# Designing a minibinder for an ABM domain-containing protein

The target is an ABM domain-containing protein from a Lentisphaerota bacterium.

Target sequence: MKDEITIIVPIYFKAECAAVGRERLLALAASTHKEAGNIMYRIHEVPGKAEQFMIYEKWQDQAALDHHMAQKYLLDFLADEDKLFAGEVKGTICSEIDVD

Starting binder, the first reference: EVTILTKKEVKILLKAYLRIGFRVKVRVIMPDGTVYTVFLKDNEVYFTDGKNVYTADEVLNYVSPPDTVAVKSKDSDEPGEPVLEITAVPQ

The predicted pose of the binder on its target:
Amino acid sequence: MKDEITIIVPIYFKAECAAVGRERLLALAASTHKEAGNIMYRIHEVPGKAEQFMIYEKWQDQAALDHHMAQKYLLDFLADEDKLFAGEVKGTICSEIDVD
Amino acid sequence: EVTILTKKEVKILLKAYLRIGFRVKVRVIMPDGTVYTVFLKDNEVYFTDGKNVYTADEVLNYVSPPDTVAVKSKDSDEPGEPVLEITAVPQ
């Protein structure tokens, strides 16, 4: 039933890259939404901090996530780590708590 | 599904898995199918067979002299422990 994988990813761009980083994230989300195994992919701004974002992802199962991890558009984005990011991009695997 | 990646792209892929907290195993198809556990040290990807530690380049160059490899996700016994099968690209 709950084979779903939830990931939360804080993104910290270099200050000078905030605008271009935002555009790269919008493009990444557009491509990600086309993946059949993607349940949810939402990008959030942090008010008052133009270089900071939070990505909230849900995937149907491990196979769906593995497909995403191998996509060239994602790997191209991550390849620009030294140019775009203020630090390492790290995510956290989460389990959603039912509140009903 | 098989994906053709450069060795640089494979290292980015492995690093991404490790940074979200997965325990990654790589099975290399070289007659005997050696299985490695993958880890990060100083932002570089390493492989271990439990006895020795190798750089990612040492393993990937051994598997495939050309810059590209074929990568296939395999079923894993445990959630959060992906297994990748890496082979030379058929010519």

All structures and binding outcomes here are computed predictions, not measurements.

## The binder's N-terminus and first helix

What happens when the binder changes Glu1 to Trp, Glu9 to Asp and Ile20 to Gln? In the reference, Glu1 hydrogen-bonds to target His67, Glu9 forms a salt bridge with target Lys72, and Ile20 rests against target Ile7, Met69 and Gly91.

Result: Predicted binding is weaker, so the reference stays. Trp1 lies across target Asp66, His67 and Ala70, and Asp9 keeps the salt bridge. Gln20 gives up target Ile7 and Met69 while hydrogen-bonding to the Gly91 backbone. This variant alone cannot show which substitution is responsible.

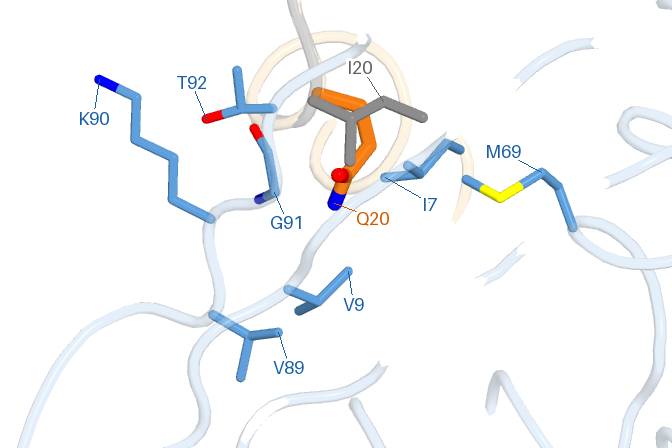
Binder Ile20 (gray) to Gln (orange), with target residues including Ile7, Met69 and Gly91 in blue. Only one of the repeated predictions is pictured each time, with dashes for its possible hydrogen bonds; a bond that most other predictions lack is treated as absent in the text.

What does Ile20 to Gln do alone, replacing the binder's hydrophobic contact with target Ile7, Met69 and Gly91?

Result: The substitution is predicted to be tolerated, but brings no gain and is not kept. Gln20 again hydrogen-bonds to the target's Gly91 backbone, and binder Phe22 now reaches target Ile7, which may offset the lost packing. The earlier setback therefore probably involves binder position 1 or 9.

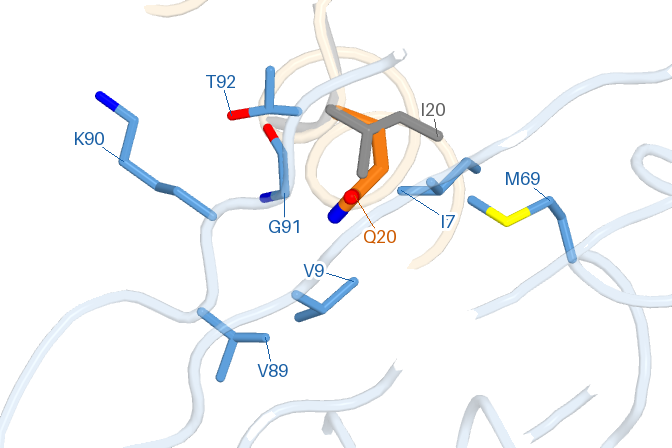
Binder Ile20 to Gln, beside target Ile7, Val9, Met69 and Gly91.

How does the binder respond to Ile12 to Tyr? This helix residue sits against a nonpolar patch formed by target Leu75, Leu78 and Ala79.

Result: The variant comes out far behind in the prediction. Tyr12 still meets target Leu78 and Ala79 but loses Leu75, and binder Arg19 parts from target Lys90. The patch may be a poor match for a large ring, its polar hydroxyl, or both.

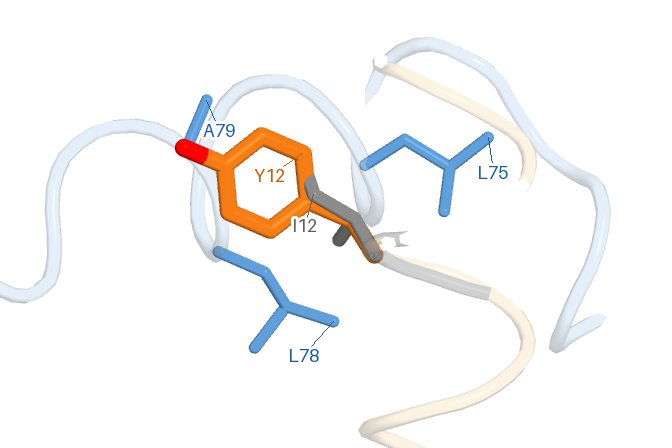
Binder Ile12 to Tyr, facing target Leu75, Leu78 and Ala79.

What follows from Glu1 to Asp, which shortens the binder side chain that hydrogen-bonds to target His67?

Result: Predicted binding is about the same, and Glu1 stays. Asp1 has no lasting contact with the target, suggesting that this hydrogen bond at the chain's end contributes little.

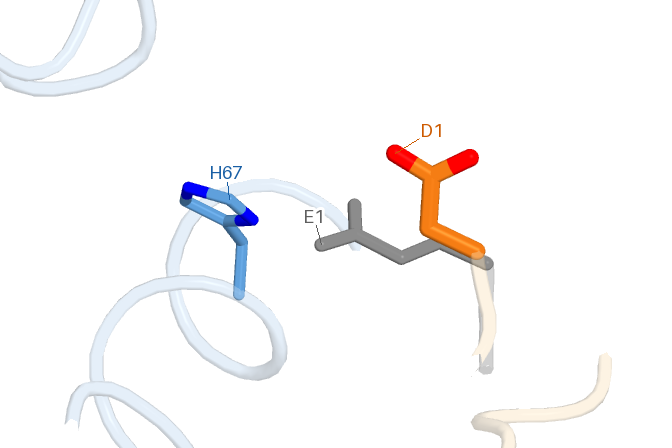
Binder Glu1 to Asp, near target His67.

How does Ile12 to Phe fare, offering target Leu75, Leu78 and Ala79 a ring without a hydroxyl in place of the binder's isoleucine?

Result: It is expected to hurt greatly. Phe12 retains only target Ala79, and binder Arg19 again loses target Lys90. Since both aromatic residues fall well behind, the likely problem is the ring's bulk and shape.

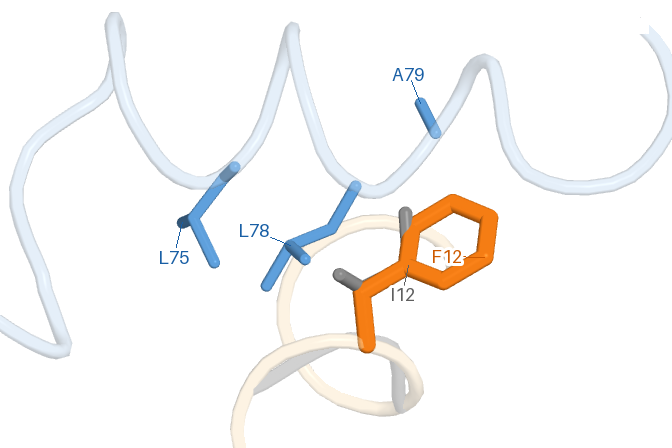
Binder Ile12 to Phe, facing target Leu75, Leu78 and Ala79.

## The binding face and the loops around it

What is the effect of Met30 to Thr, in a binder loop that makes no consistent contact with the target?

Result: The variant comes out ahead in the prediction and becomes the reference. Thr30 has no consistent target contact either, so the interface does not explain the gain. A smaller, more polar residue may suit the loop itself.

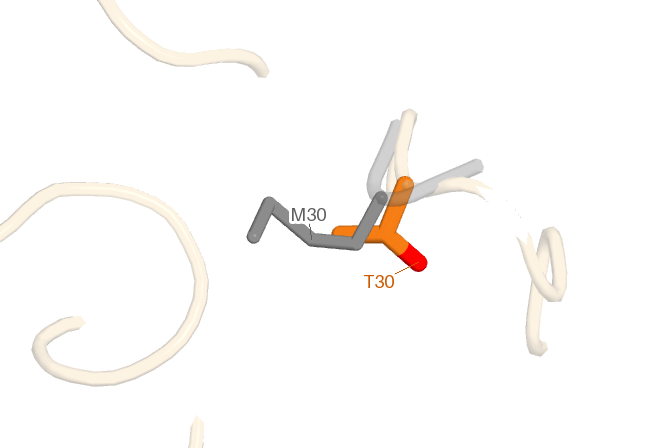
Binder Met30 to Thr, with no target residue close enough to show.

What if the binder takes Leu5 to Met, Arg19 to Tyr and Ile20 to Lys together? Leu5, on the first strand, touches target Lys72 and Leu75. Arg19 forms salt bridges with target Glu81 and Glu88, while Ile20 meets target Ile7, Met69 and Gly91.

Result: The combination is predicted to be damaging. Met5 shifts to target Ala70, Tyr19 replaces the salt bridges with packing and a hydrogen bond to target Glu81, and Lys20 pairs with target Glu57. Losing the leucine's contacts or placing a charge beside nonpolar residues could outweigh the new interactions, though neither is tested alone.

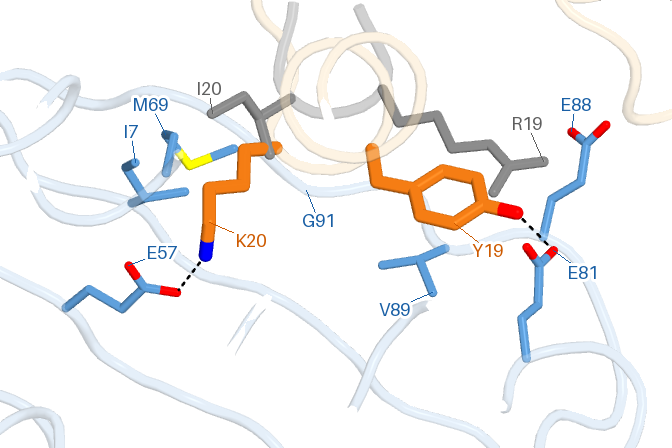
Binder Arg19 to Tyr and Ile20 to Lys, among target Ile7, Glu57, Met69, Glu81 and Glu88.

How do Glu1 to Leu, Thr3 to Ile and Glu9 to Pro affect the binder? The original residues contact target His67, Ala70 and Lys72, respectively.

Result: Predicted binding is much weaker. Leu1 and Ile3 both lean on target Ala70, but Pro9 only grazes target Leu75, and the Lys72 salt bridge is gone. Proline lacks the backbone NH used in helical hydrogen bonding, which makes it a plausible, unconfirmed cause.

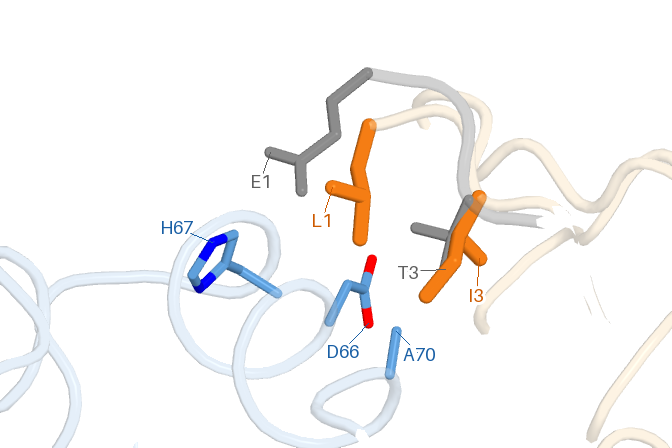
Binder Glu1 to Leu and Thr3 to Ile, beside target Asp66, His67 and Ala70.

What comes of Leu13 to Met, Thr34 to Lys and Pro82 to Ala in the binder? Leu13, in the helix, touches target Met69. Thr34 lies in a loop without regular target contact, and Pro82, on a strand, just brushes target Gln62 and Asp66.

Result: The set is predicted to be advantageous, and all three join Thr30 in the reference. Met13 reaches target Ala70 as well as Met69, while Lys34 and Ala82 make no lasting target contact. Flexible methionine may fit the target helix better, but the gain cannot be assigned to one substitution.

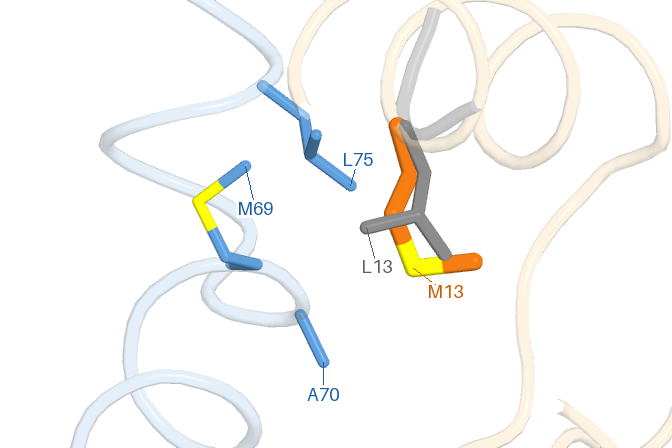
Binder Leu13 to Met, with target Met69, Ala70 and Leu75.

Does Asn43 to His make a difference, at a binder loop position that only skims target Glu81?

Result: The prediction is essentially unchanged, and Asn43 stays. His43 makes a similarly faint contact with target Glu88, so both residues seem peripheral to the interface.

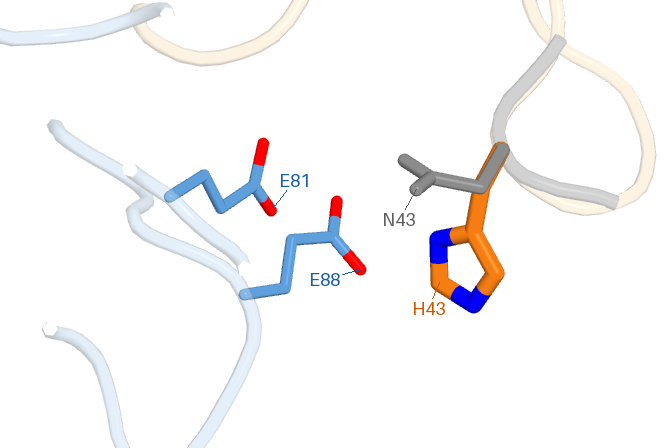
Binder Asn43 to His, near target Glu81 and Glu88.

What about Val28 to Leu, on the binder's second strand, where valine has no sustained contact with the target?

Result: The variant comes out level in the prediction and is not adopted. Leu28 does not engage the target either, and the fold appears to accommodate the larger side chain.

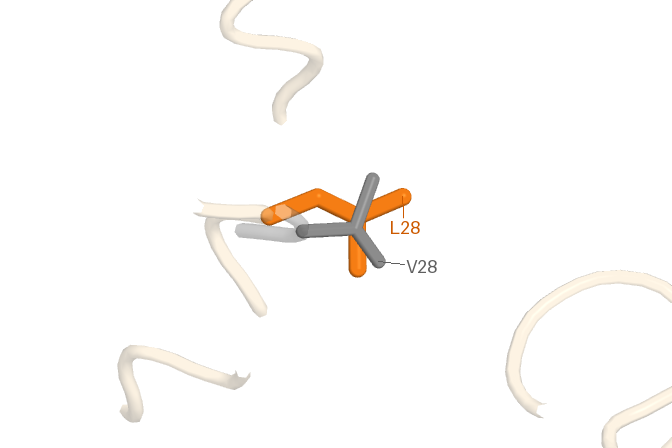
Binder Val28 to Leu, with no target residue near enough to draw.

## Around the target's Asp66 and Met69

How does the binder fare with Tyr17 to Met, Phe22 to Asn and Ser73 to Asn? Tyr17 hydrogen-bonds to target Asp66 and touches Met69. Phe22, in a loop, nestles against target Gln62, Leu65 and Ile93, and Ser73 meets target Asp66.

Result: Together they are expected to hurt. Met17 keeps target Met69 but loses the hydrogen bond, while Asn73 stays against target Asp66. Asn22 bonds to the target's Ile93 backbone but leaves Gln62 and Leu65. That new bond probably cannot replace what the aromatic side chains supply.

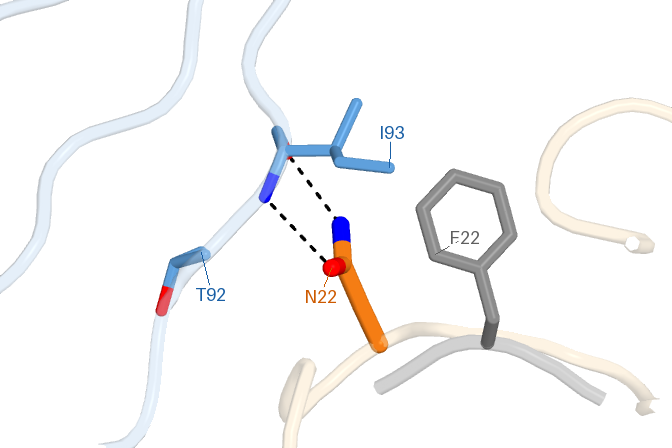
Binder Phe22 to Asn near target Thr92 and Ile93, with the old binder overlaid on the new pose.

What does Glu1 to Asp do in the current reference, where binder Glu1 still hydrogen-bonds to target His67?

Result: It is again predicted to be tolerated, with no gain to carry forward. Asp1 lets go of the target, reinforcing the idea that this bond is dispensable.

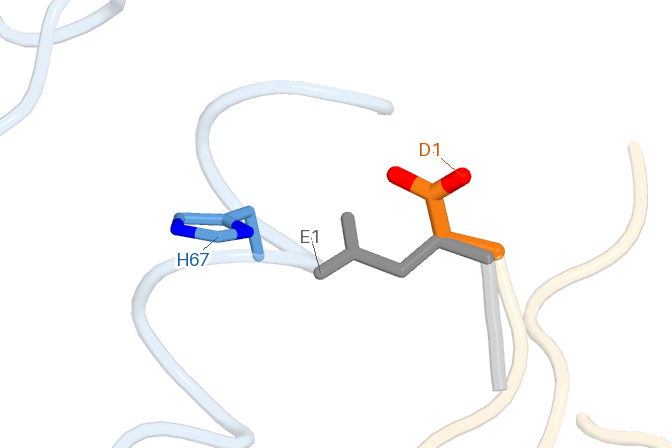
Binder Glu1 to Asp, shown with target His67.

What happens with Tyr17 to Gln alone, at the binder position that hydrogen-bonds to target Asp66 and lies against Met69?

Result: The variant falls behind in the prediction. Gln17 retains target Met69 but does not bond to Asp66, although binder Ser73 now does. Tyrosine's rigid ring probably provides a combination of reach and packing that glutamine cannot match.

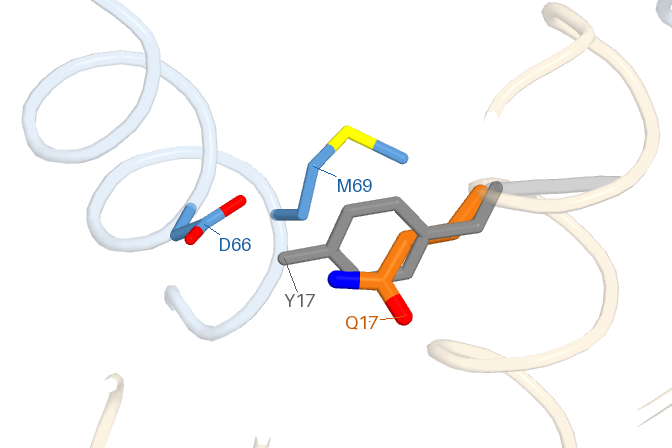
Binder Tyr17 to Gln, beside target Asp66 and Met69.

## Along the binder's helix and neighboring strand

What do Leu5 to Ala, Ile12 to Phe and Lys15 to Arg do to the binder? Leu5 touches target Lys72 and Leu75, Ile12 covers target Leu75, Leu78 and Ala79, and Lys15 forms a salt bridge with target Glu81.

Result: Predicted binding is weaker. Arg15 preserves the salt bridge, but Ala5 scarcely reaches target Lys72 and Phe12 holds only target Ala79. Binder Met13 and Ile20 also lose target Met69. Poorer hydrophobic packing is the likely cause, consistent with Phe12 tested alone.

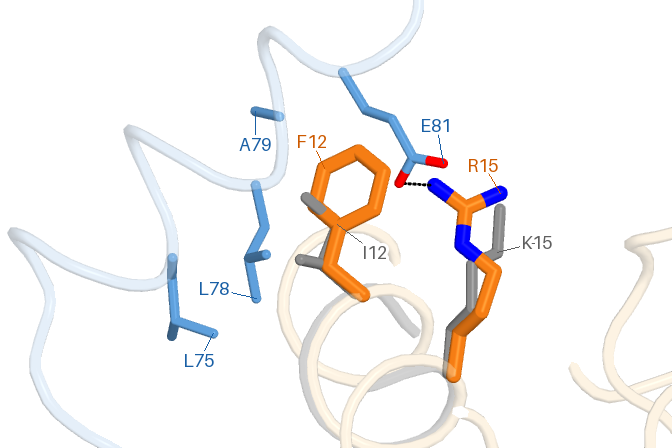
Binder Ile12 to Phe and Lys15 to Arg, with target Leu75, Leu78, Ala79 and Glu81.

How much does Arg19 to Val matter? The binder's arginine forms a salt bridge with target Glu81, lies against Glu88, and shares a backbone hydrogen bond with Gly91.

Result: Predicted binding holds about steady, and Arg19 stays. Val19 keeps only the backbone bond to target Gly91, suggesting that the charged side chain adds little. Exposed salt bridges often contribute modestly because water competes for both partners.

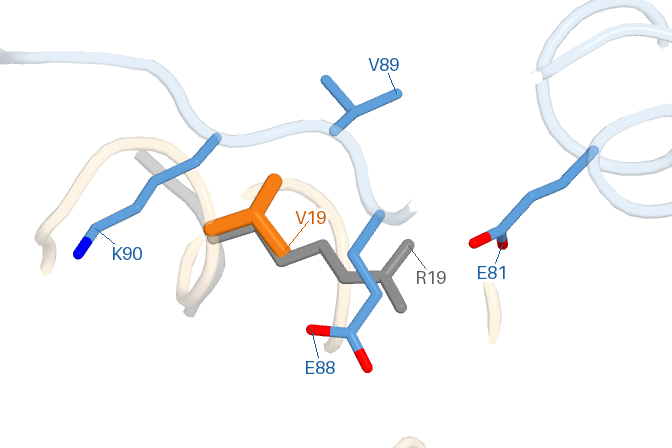
Binder Arg19 to Val, near target Glu81, Glu88, Val89 and Lys90.

What if the binder helix takes Ile12 to Met, Tyr17 to Phe and Arg19 to Ser? Ile12 contacts target Leu75, Leu78 and Ala79; Tyr17 contacts target Asp66 and Met69; and Arg19 contacts target Glu81, Glu88 and Gly91.

Result: This variant comes out behind in the prediction. Met12 covers the same patch as isoleucine, and Ser19 loses the salt bridge but bonds to the target's Val89 backbone. Phe17 touches target Asp66 and Met69 without a hydrogen bond. The missing hydroxyl would fit the other results at position 17, though it is not isolated here.

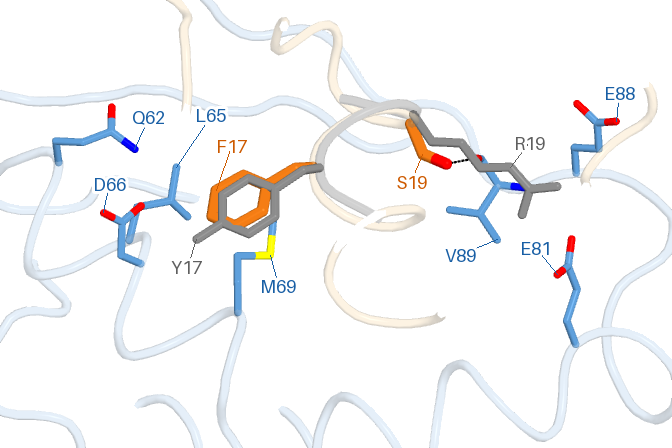
Binder Arg19 to Ser and Tyr17 to Phe, with target Asp66, Met69, Glu81, Glu88 and Val89.

How do Leu5 to Asn, Tyr17 to Phe and Arg19 to Tyr combine in the binder? Leu5 rests on target Lys72 and Leu75, Tyr17 bonds to target Asp66, and Arg19 pairs with target Glu81.

Result: They are predicted to be severely damaging. Asn5 makes only glancing contact, Phe17 loses the hydrogen bond, and Tyr19 lies against target Glu88 and Lys90 without the salt bridge. Binder Glu1 and Thr3 also lose their contacts, hinting that a polar residue at position 5 loosens the first strand's hold, although the other substitutions may contribute.

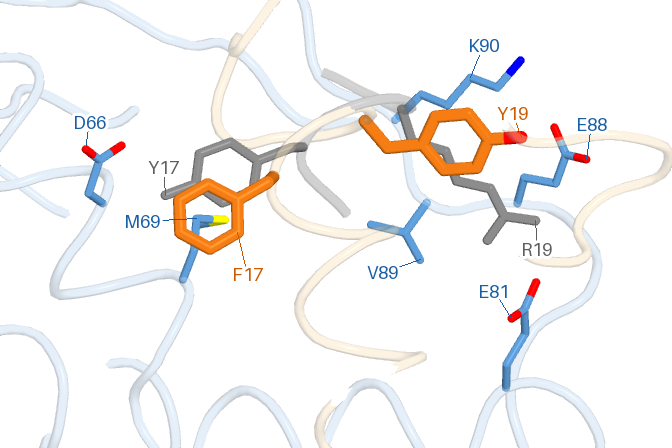
Binder Arg19 to Tyr and Tyr17 to Phe, with target Asp66, Met69, Glu81, Glu88 and Lys90.

What happens when Met13 to Leu, Thr30 to Met and Ala82 to Pro restore those starting residues in the binder? Met13 touches target Met69 and Ala70, while Thr30 and Ala82 have no regular target contact.

Result: Predicted binding is far weaker, and the reference stands. Leu13 loses target Ala70, Met30 stays out of contact, and Pro82 again brushes target Gln62 and Asp66. Only Lys34 now differs from the start, so it seems insufficient to deliver the gains alone. The small contact changes do not fully explain so large a drop.

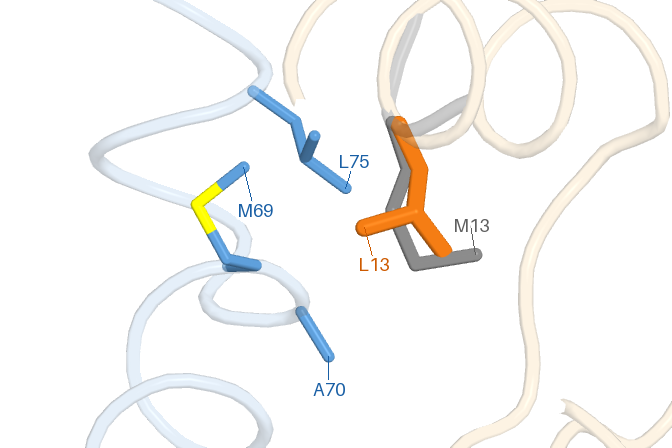
Binder Met13 to Leu, with target Met69, Ala70 and Leu75.

## The interface as a whole

The best design carries Leu13 to Met, Met30 to Thr, Thr34 to Lys and Pro82 to Ala. It comes out far ahead of the start in the prediction, and its interface is modelled with confidence.

Final binder sequence: EVTILTKKEVKIMLKAYLRIGFRVKVRVITPDGKVYTVFLKDNEVYFTDGKNVYTADEVLNYVSPPDTVAVKSKDSDEPGEAVLEITAVPQ

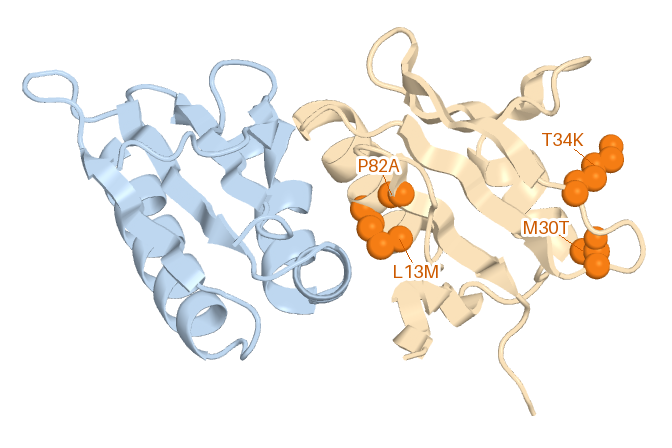
The final complex, with the target in pale blue, the binder in pale orange and side chains that differ from the start as orange spheres.

The predictions favor a binder helix that presents well-fitted nonpolar side chains to the target's helices. The clearest preferences are isoleucine at binder position 12, against target Leu75, Leu78 and Ala79, and tyrosine at position 17, reaching target Asp66 and Met69. Grouped substitutions give less certain support to binder Leu5, Met13 and Phe22 for packing, and to Glu9 opposite target Lys72. Away from the contact surface, binder Thr30 is expected to help.

Some visible contacts appear optional, since the binder is predicted to tolerate Asp1, Val19 or Gln20 individually, with a hydrogen bond to the target's Gly91 backbone present in each case. Above all, the predictions favor avoiding aromatic rings at binder position 12 and keeping the tyrosine at 17. More tentatively, they argue against proline at position 9 and against small or polar replacements for binder Leu5 and Phe22.